# A helical minibinder on the strands of a Daphnia C1q domain

The target is a C1q domain-containing protein from the water flea Daphnia pulex, and the sequence used may be one domain of it. The site consists mostly of β-strands, with a few loop residues. A 94-residue minibinder meets it with helices 3 and 4.

Target sequence: MIGYIDVQTSPVYFHAQRSSGYRILKTVIPFDLLRLNLGNTMNTSGIFVAPTSGKYFFSYSGLSLSNALGRAEMQLQTANTANWVKIGQGYGTATFQTISLQANLELAKGDQIRLLLAEGAIYDDVSRYTNHVGLEEKIIQ

Starting binder: SLDAARQLLREIAEAVEEVEENGDEDAADEIEELLDELEEEVEENGDSTFKRIASAQIQNLRDFVRKIRRNGSPEVFDAFRDQLSMMREYVDEQ

Predicted complex (target, then binder):
């Protein structure tokens, strides 16, 4: 958790979670709960769309399986192209290790962010270890 | 030109093999220095879209260096190499 957030204007915040594991490789990781979705920028299919140009922070955390690794990729599609570019990934070894990924990004309006399961699998249960948070950072002058 | 960035990425790839083989703090420090140089090249030679994406890719590589210093398993090194390969492809397309 970093930075100052000005919530007096059209705030952009989401906190998406899962309650079960996910193992469909090369697909966008979906989230069955949008605990917070100010600005309606995130959906349960796992796609974030930037509503304004600005500086954004994203984090993902989750667990690998007891007997398999997990690797998640963060990808960006700029509004001017159909291509998804891989910007980072998080990795956890077997033994329920934390898969974590964080990114600070300057986005243009209409840029999209998604997470793919690139390798292995993600463990989860009703404890909701899988958390994906995004927010727009605003600097107070 | 992005030729210097491409060369730095090759040097990082060589350095990560040295870290994996030797487990050496100096080699990991070298990767961080090369990443600093790479960030400078990106800032000097990229358009705004390239800089945004490459900056994020570099930050992710730095995060992997921290993971390597804590626990350099073969899987973490493989993930680092995969991220390098993806960045190299991105740079080559520019």
């Amino acid at each position: 958790m970093i930075g100052y957030i000005d919530v007096q204007t059209s705030p952009v915040y989401f906190h998406a979670q899962r309650s079960s594991g996910y193992r469909i490789l090369k697909t966008v990781i979906p989230f069955d709960l949008l605990r917070l979705n100010l600005g309606n920028t995130m959906n349960t299919s796992g796609i974030f769309v930037a509503p304004t140009s600005g500086k954004y922070f994203f984090s993902y955390s989750g667990l690998s399986l007891s007997n398999a690794l997990g690797r998640a990729e963060m990808q960006l599609q700029t509004a001017n192209t159909a291509n998804w570019v891989k910007i980072g990934q998080g990795y956890g070894t077997a033994t329920f290790q934390t898969i974590s990924l964080q990114a600070n990004l300057e986005l243009a309006k209409g840029d999209q962010i998604r997470l793919l399961l690139a390798e292995g699998a993600i463990y989860d249960d009703v404890s909701r270890y899988t958390n994906h948070v995004g927010l727009e950072e605003k600097i107070i002058q | 030109s992005l030729d210097a960035a491409r060369q730095l990425l090759r040097e990082i790839a060589e350095a990560v093999e040295e870290v994996e083989e030797n487990g050496d703090e100096d080699a990991a420090d070298e990767i961080e220095e090369l990443l600093d140089e790479l960030e400078e090249e990106v800032e000097e030679n990229g358009d705004s879209t390239f800089k945004r994406i490459a900056s994020a890719q570099i930050q992710n590589l730095r995060d992997f260096v921290r993971k390597i210093r804590r626990n350099g398993s073969p899987e973490v090194f493989d993930a680092f190499r995969d991220q390098l390969s993806m960045m190299r492809e991105y740079v080559d397309e520019q």

All structures and outcomes here are computed rather than measured, from predicted complexes evaluated at the binding interface. Each step makes one substitution in the best design so far and is compared with that design.

## The target's stretch from Lys86 to Tyr91

Step 1 is Gln83Leu, in helix 4, where the glutamine only grazes target residues Lys86, Ile87, Gly88 and Gln89. The variant's predicted affinity for the target falls sharply. No reliable pose emerges. The light contacts do not explain so large a loss, though leucine may be unable to satisfy nearby polar backbone groups.

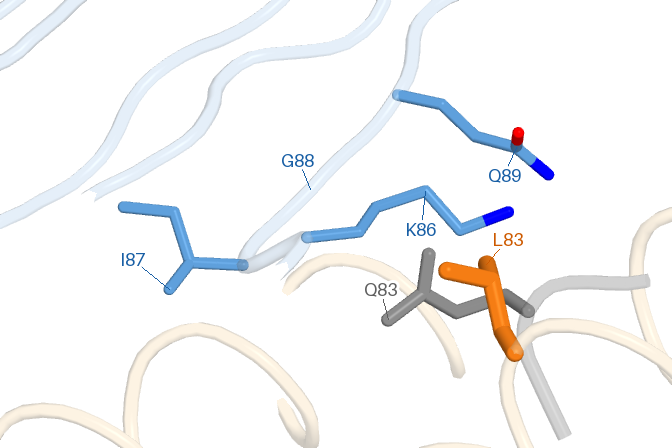
Gln83Leu beside target residues Lys86 to Gln89, with the old side chain in gray, the new one in orange and the target's residues in blue. The close-ups each come from a single predicted structure, whose polar contacts are dashed; the text follows the consensus of the predictions, so the two can differ.

Step 2, Lys67Trp, replaces a helix 3 lysine that hydrogen-bonds to the backbone of target Tyr91. The bottom line is much poorer predicted binding. The complex cannot be placed with confidence, perhaps because a bulky, rigid ring cannot reach the backbone as a slender lysine does.

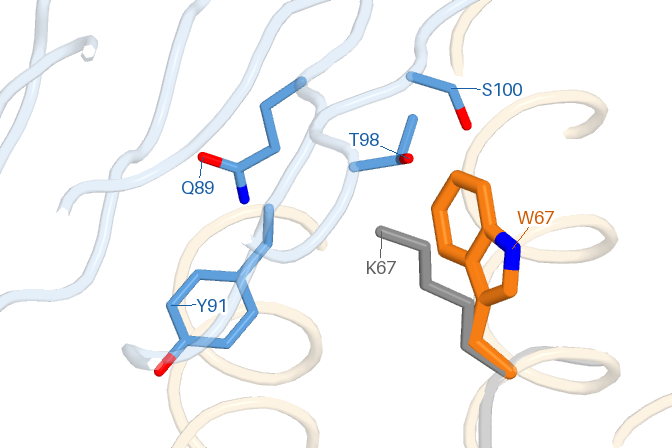
Lys67Trp, with the binders superimposed, near target Gln89, Tyr91, Thr98 and Ser100.

Step 3, Lys67Asn, puts a short amide in place of the same backbone-bonding lysine. This form of the binder is expected to grip the target less tightly. Its pose is also uncertain. Since both a larger and a smaller residue lose ground, lysine's reach or charge probably matters, and the starting design remains the best so far.

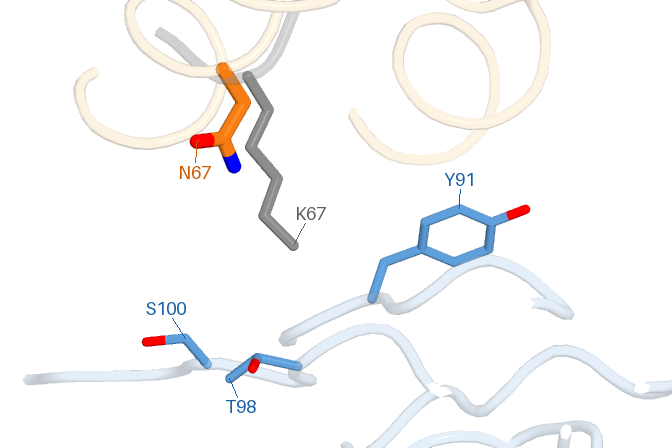
Lys67Asn near target Tyr91, Thr98 and Ser100.

## Around the target's Gln102, Tyr91 and Arg71

Step 4 is Asp63Gln, in helix 3, where the aspartate has no consistent contact with the target. With glutamine introduced, the modelled complex is tighter. Gln63 hydrogen-bonds to the backbone of target Gln102, probably because it is longer and its amide can donate a hydrogen bond, which a carboxylate cannot. The substitution is carried forward.

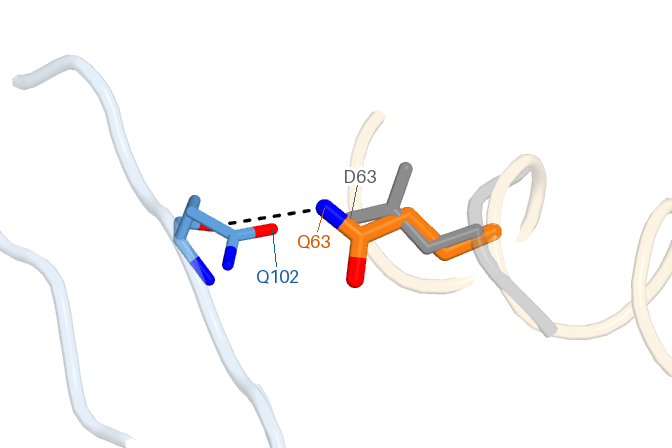
Asp63Gln beside target Gln102.

Step 5, Glu75Asp, shortens a helix 4 acid that rests against target Tyr91. The variant is predicted to rank alongside the best design so far. Asp75 still lies against Tyr91, suggesting that this contact does not need the extra length. Glu75 stays.

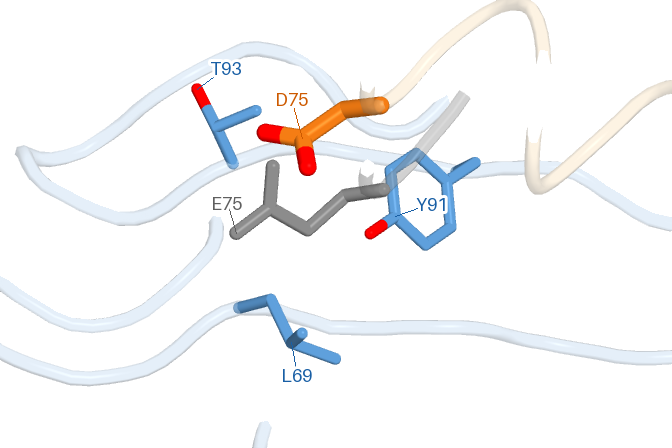
Glu75Asp near target Leu69, Tyr91 and Thr93.

Step 6 is Asp82Ile, in helix 4. The aspartate forms a salt bridge with target Arg71 but also sits near the like charge of target Glu73. Predicted affinity increases. Ile82 packs against Arg71 and Gln89 of the target. Elsewhere, binder Glu89 gains a salt bridge to target Lys86, while binder Asn60 loses its hydrogen bond to the backbone of target Gln89. Added packing and relief from repulsion plausibly outweigh the lost bonds, and Ile82 joins Gln63 in the best design so far.

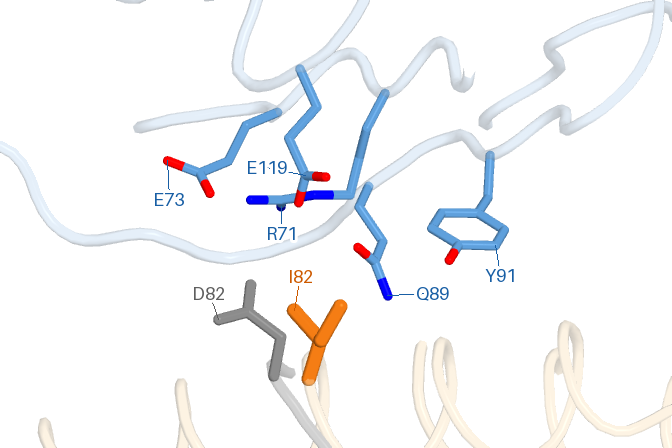
Asp82Ile among target Arg71, Glu73, Gln89, Tyr91 and Glu119.

## The target's Leu76 and Val85

Step 7, Ile53Glu, changes a helix 3 residue that nestles against target Leu76 and Val85. The computed result is far poorer binding. The variant has no dependable pose, likely because burying a carboxylate against two nonpolar side chains costs it water and offers no partner in return.

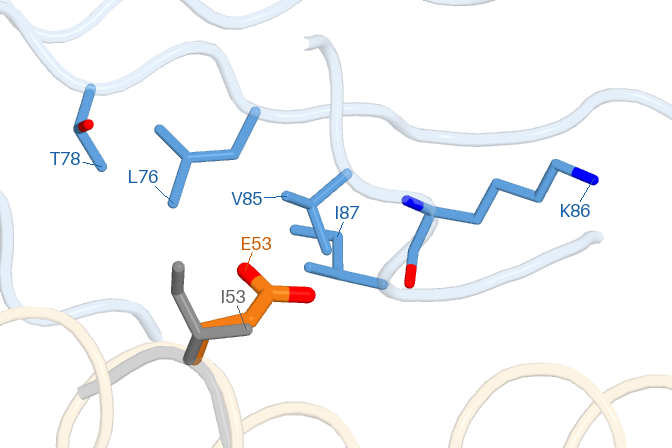
Ile53Glu, with the binders superimposed, near target Leu76, Thr78, Val85, Lys86 and Ile87.

Step 8, Tyr90Asp, replaces the helix 4 ring that leans on target Val85. This form is predicted to hold the target much less tightly. Its placement is unresolved. A short, charged side chain presumably cannot cover the valine as an aromatic ring does. Ile53 and Tyr90 both stay.

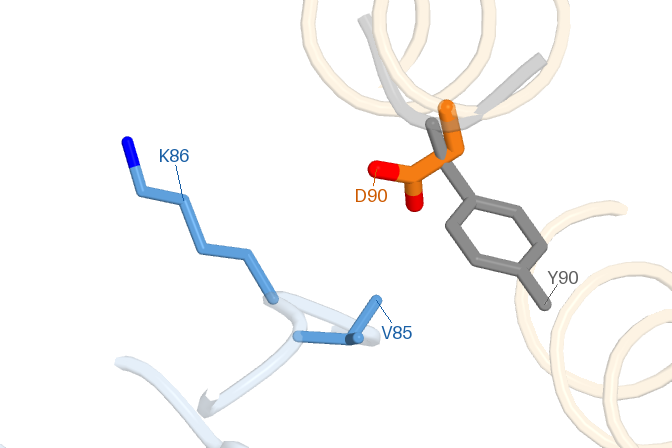
Tyr90Asp, with the binders superimposed, beside target Val85 and Lys86.

## The target's Thr93, Gln102 and Gln89

Step 9 tries Glu75Asp again, now that the glutamate rests against Thr93 in a target loop. The predicted complex is essentially no different in strength. Asp75 keeps the Thr93 contact, so either acid appears to serve, and Glu75 is retained.

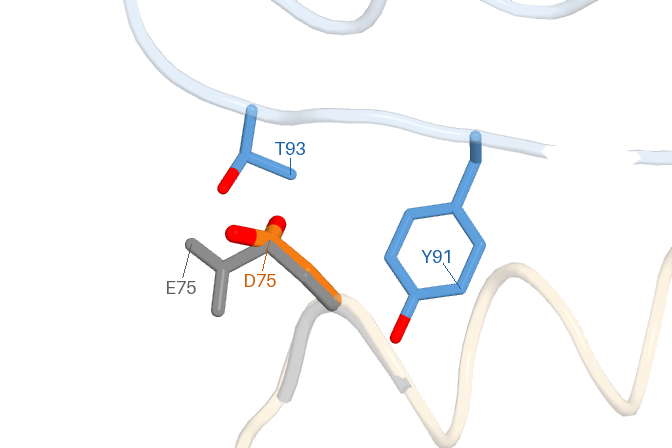
Glu75Asp beside target Tyr91 and Thr93.

Step 10, Gln63Asp, restores the starting residue where glutamine bonds to the backbone of target Gln102. The variant is expected to rank below the best design so far. Asp63 again finds no lasting contact, and binder Ile82 loses its packing against target Gln89. The reversal supports the inference that the backbone hydrogen bond is useful, and Gln63 stays.

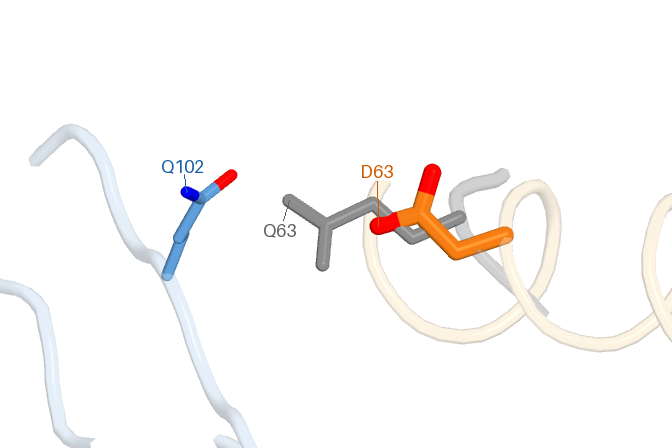
Gln63Asp beside target Gln102.

Step 11, Glu75Leu, makes the residue lying against target Thr93 nonpolar. The variant's computed affinity decreases. Leu75 still touches Thr93, so the contacts do not explain the drop. With aspartate tolerated, the position may prefer a polar or acidic group, and the glutamate is kept.

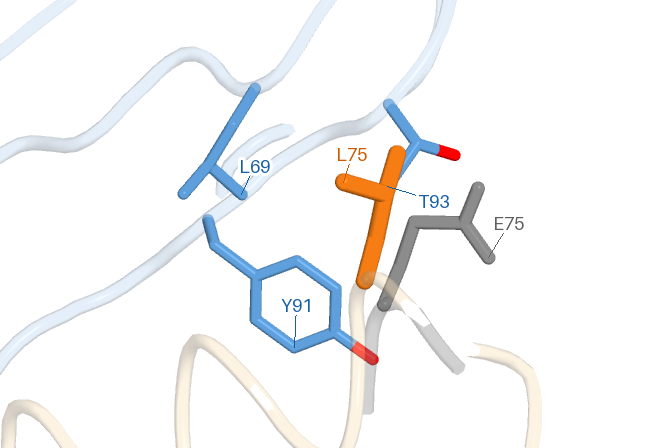
Glu75Leu near target Leu69, Tyr91 and Thr93.

Step 12 is Ala79Lys, in helix 4. The alanine packs against target Tyr91 and hydrogen-bonds through its own backbone to target Gln89. The upshot is poorer predicted binding. Lys79 keeps both contacts and adds a salt bridge to target Glu119, but it also presses against the positively charged target Arg71, and binder Ile82 loses contact with Gln89. Repulsion and crowding may cost more than the salt bridge returns. Ala79 stays.

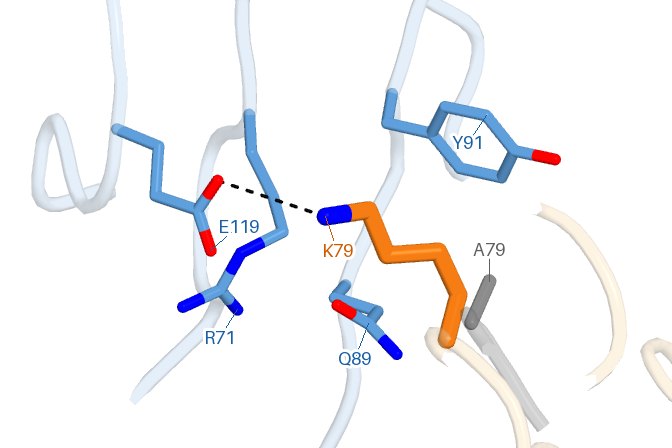
Ala79Lys among target Arg71, Gln89, Tyr91 and Glu119.

## Around the target's Lys86

Step 13, Gln57Glu, changes a helix 3 residue that hydrogen-bonds to the backbone of target Lys86 and packs against Ile87. The modelled grip on the target is far weaker. No trustworthy pose is found. Glutamate has nearly the same shape but lacks the amide's hydrogen-bond donor, so it probably leaves an unpartnered charge against the strand.

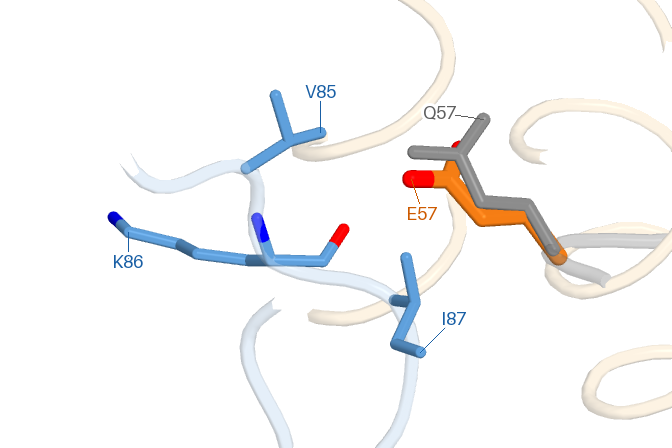
Gln57Glu, with the binders superimposed, beside target Val85, Lys86 and Ile87.

Step 14, Met86Ala, trims a helix 4 side chain that spreads across target Glu73, Lys86 and Gln89. With alanine introduced, the predicted complex is much weaker. The binder's position becomes uncertain, plausibly because a methyl group leaves most of the methionine's space empty.

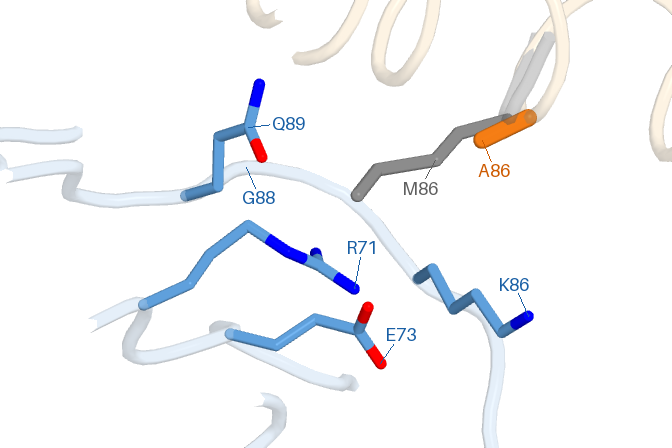
Met86Ala, with the binders superimposed, near target Arg71, Glu73, Lys86, Gly88 and Gln89.

Step 15, Met86Thr, puts a short, branched residue in place of that same methionine on Glu73, Lys86 and Gln89. The variant is computed to rank far below the best design so far. The pose shifts, with Thr86 lying against target Asn43 and Ser45, and the salt bridge from binder Glu89 to target Lys86 disappears. Both replacements suggest that this position needs a long side chain. Gln57 and Met86 are retained.

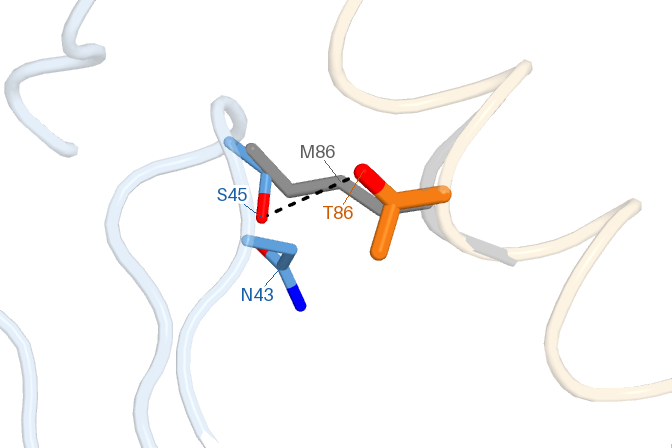
Met86Thr, with the binders superimposed, beside target Asn43 and Ser45.

## The target's Gly88 and its neighbors

Step 16, Asn60Gln, adds one methylene to a helix 3 amide that sits against target Gly88. Predicted affinity rises greatly. Gln60 keeps that contact and hydrogen-bonds to the backbone of target Gln102, while binder Met86 now also packs against Gly88. Glycine leaves the strand surface open, and the longer side chain apparently spans it to reach a backbone partner. Gln60 is carried forward.

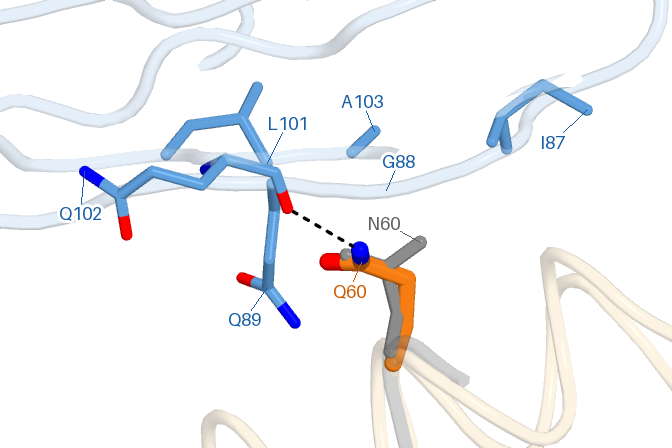
Asn60Gln beside target Ile87 to Gln89 and Leu101 to Ala103.

Step 17, Ile82Pro, replaces the isoleucine packed against target Arg71 and Gln89. On balance, predicted binding is poorer. Pro82 only brushes those residues. Proline reaches less far and may also disturb helix 4, so removing the original charge seems to be only part of what isoleucine offers. Ile82 stays.

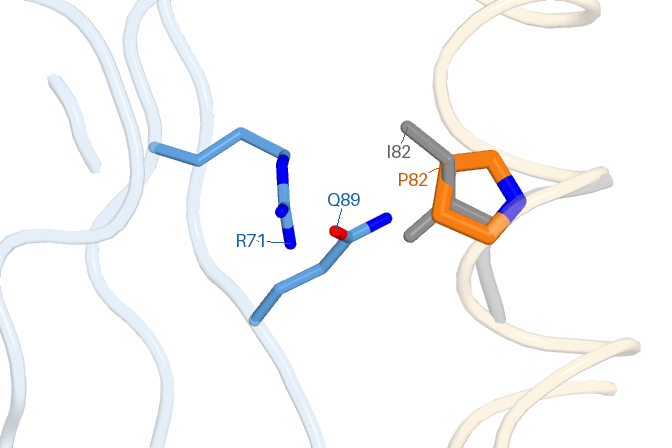
Ile82Pro beside target Arg71 and Gln89.

Step 18, Phe64Met, exchanges a helix 3 ring that lies against target Gln89 and Tyr91. This form is expected to grip the target about as tightly. Met64 makes only light contact with them, which suggests that close aromatic packing here is dispensable. Phe64 is kept.

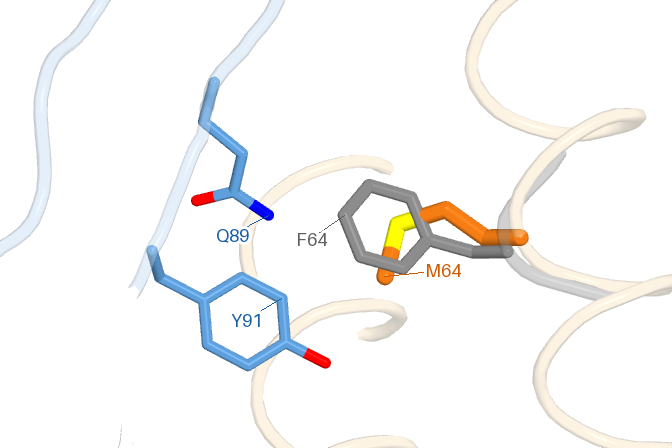
Phe64Met beside target Gln89 and Tyr91.

Step 19, Glu89Asp, shortens the helix 4 acid that forms a salt bridge with target Lys86. The modelled complex is about as tight as before. Asp89 has no persistent target contact, so the salt bridge probably contributes little. Glu89 stays.

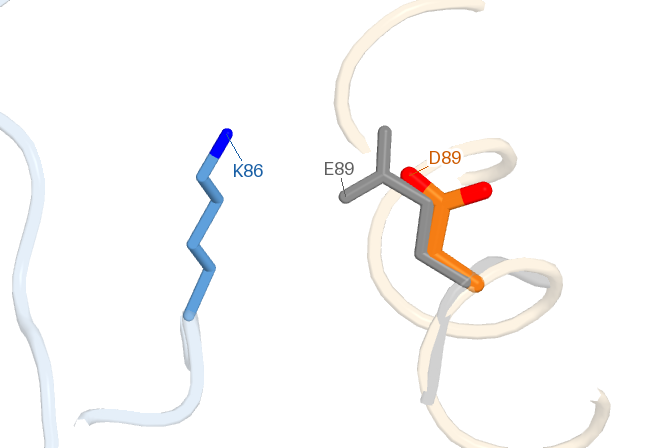
Glu89Asp beside target Lys86.

## What this target wants from a binder

The best design overall comes from step 16 and carries Asn60Gln+Asp63Gln+Asp82Ile. It is predicted to bind far better than the start, with a confidently modelled interface.

Final binder: SLDAARQLLREIAEAVEEVEENGDEDAADEIEELLDELEEEVEENGDSTFKRIASAQIQQLRQFVRKIRRNGSPEVFDAFRIQLSMMREYVDEQ

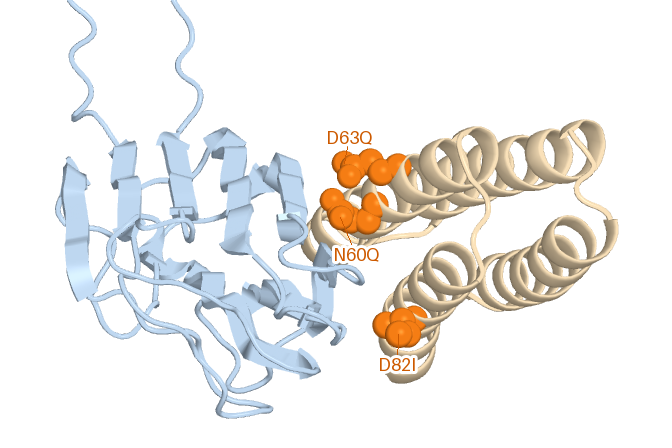
The final complex, with the target in pale blue, the binder in pale orange and the side chains that differ from the start as orange spheres.

Above all, the predictions favor glutamines that reach the target's backbone. Binder Gln57 bonds to the backbone of Lys86, Gln60 and Gln63 to that of Gln102, and Gln83, in the final model, to that of Ile87. An acid at 57 or 63, a shorter amide at 60 and leucine at 83 all fare worse. Lysine is preferred at 67, although its backbone bond is not among the final contacts.

They also favor substantial, largely nonpolar side chains at the packing positions. Binder Ile53 and Tyr90 cover the target's Leu76 and Val85 patch, where acids should be avoided. Met86 supplies length across target Glu73, Lys86, Gly88 and Gln89 that alanine and threonine lack. Ile82 suits the mixed charges of target Arg71 and Glu73 better than aspartate and packs better than proline, while alanine is preferred to lysine at neighboring position 79.

Other positions allow more freedom. Binder position 75 takes either acid but fares worse with leucine, 64 accepts methionine, and 89 accepts aspartate. Binder Arg52 contacts target Glu106 and Asp111 in both the starting and final models, but its importance is untested. Where salt bridges are gained or lost, they are a poor guide to predicted binding, which tends to follow backbone hydrogen bonds and well-fitted packing.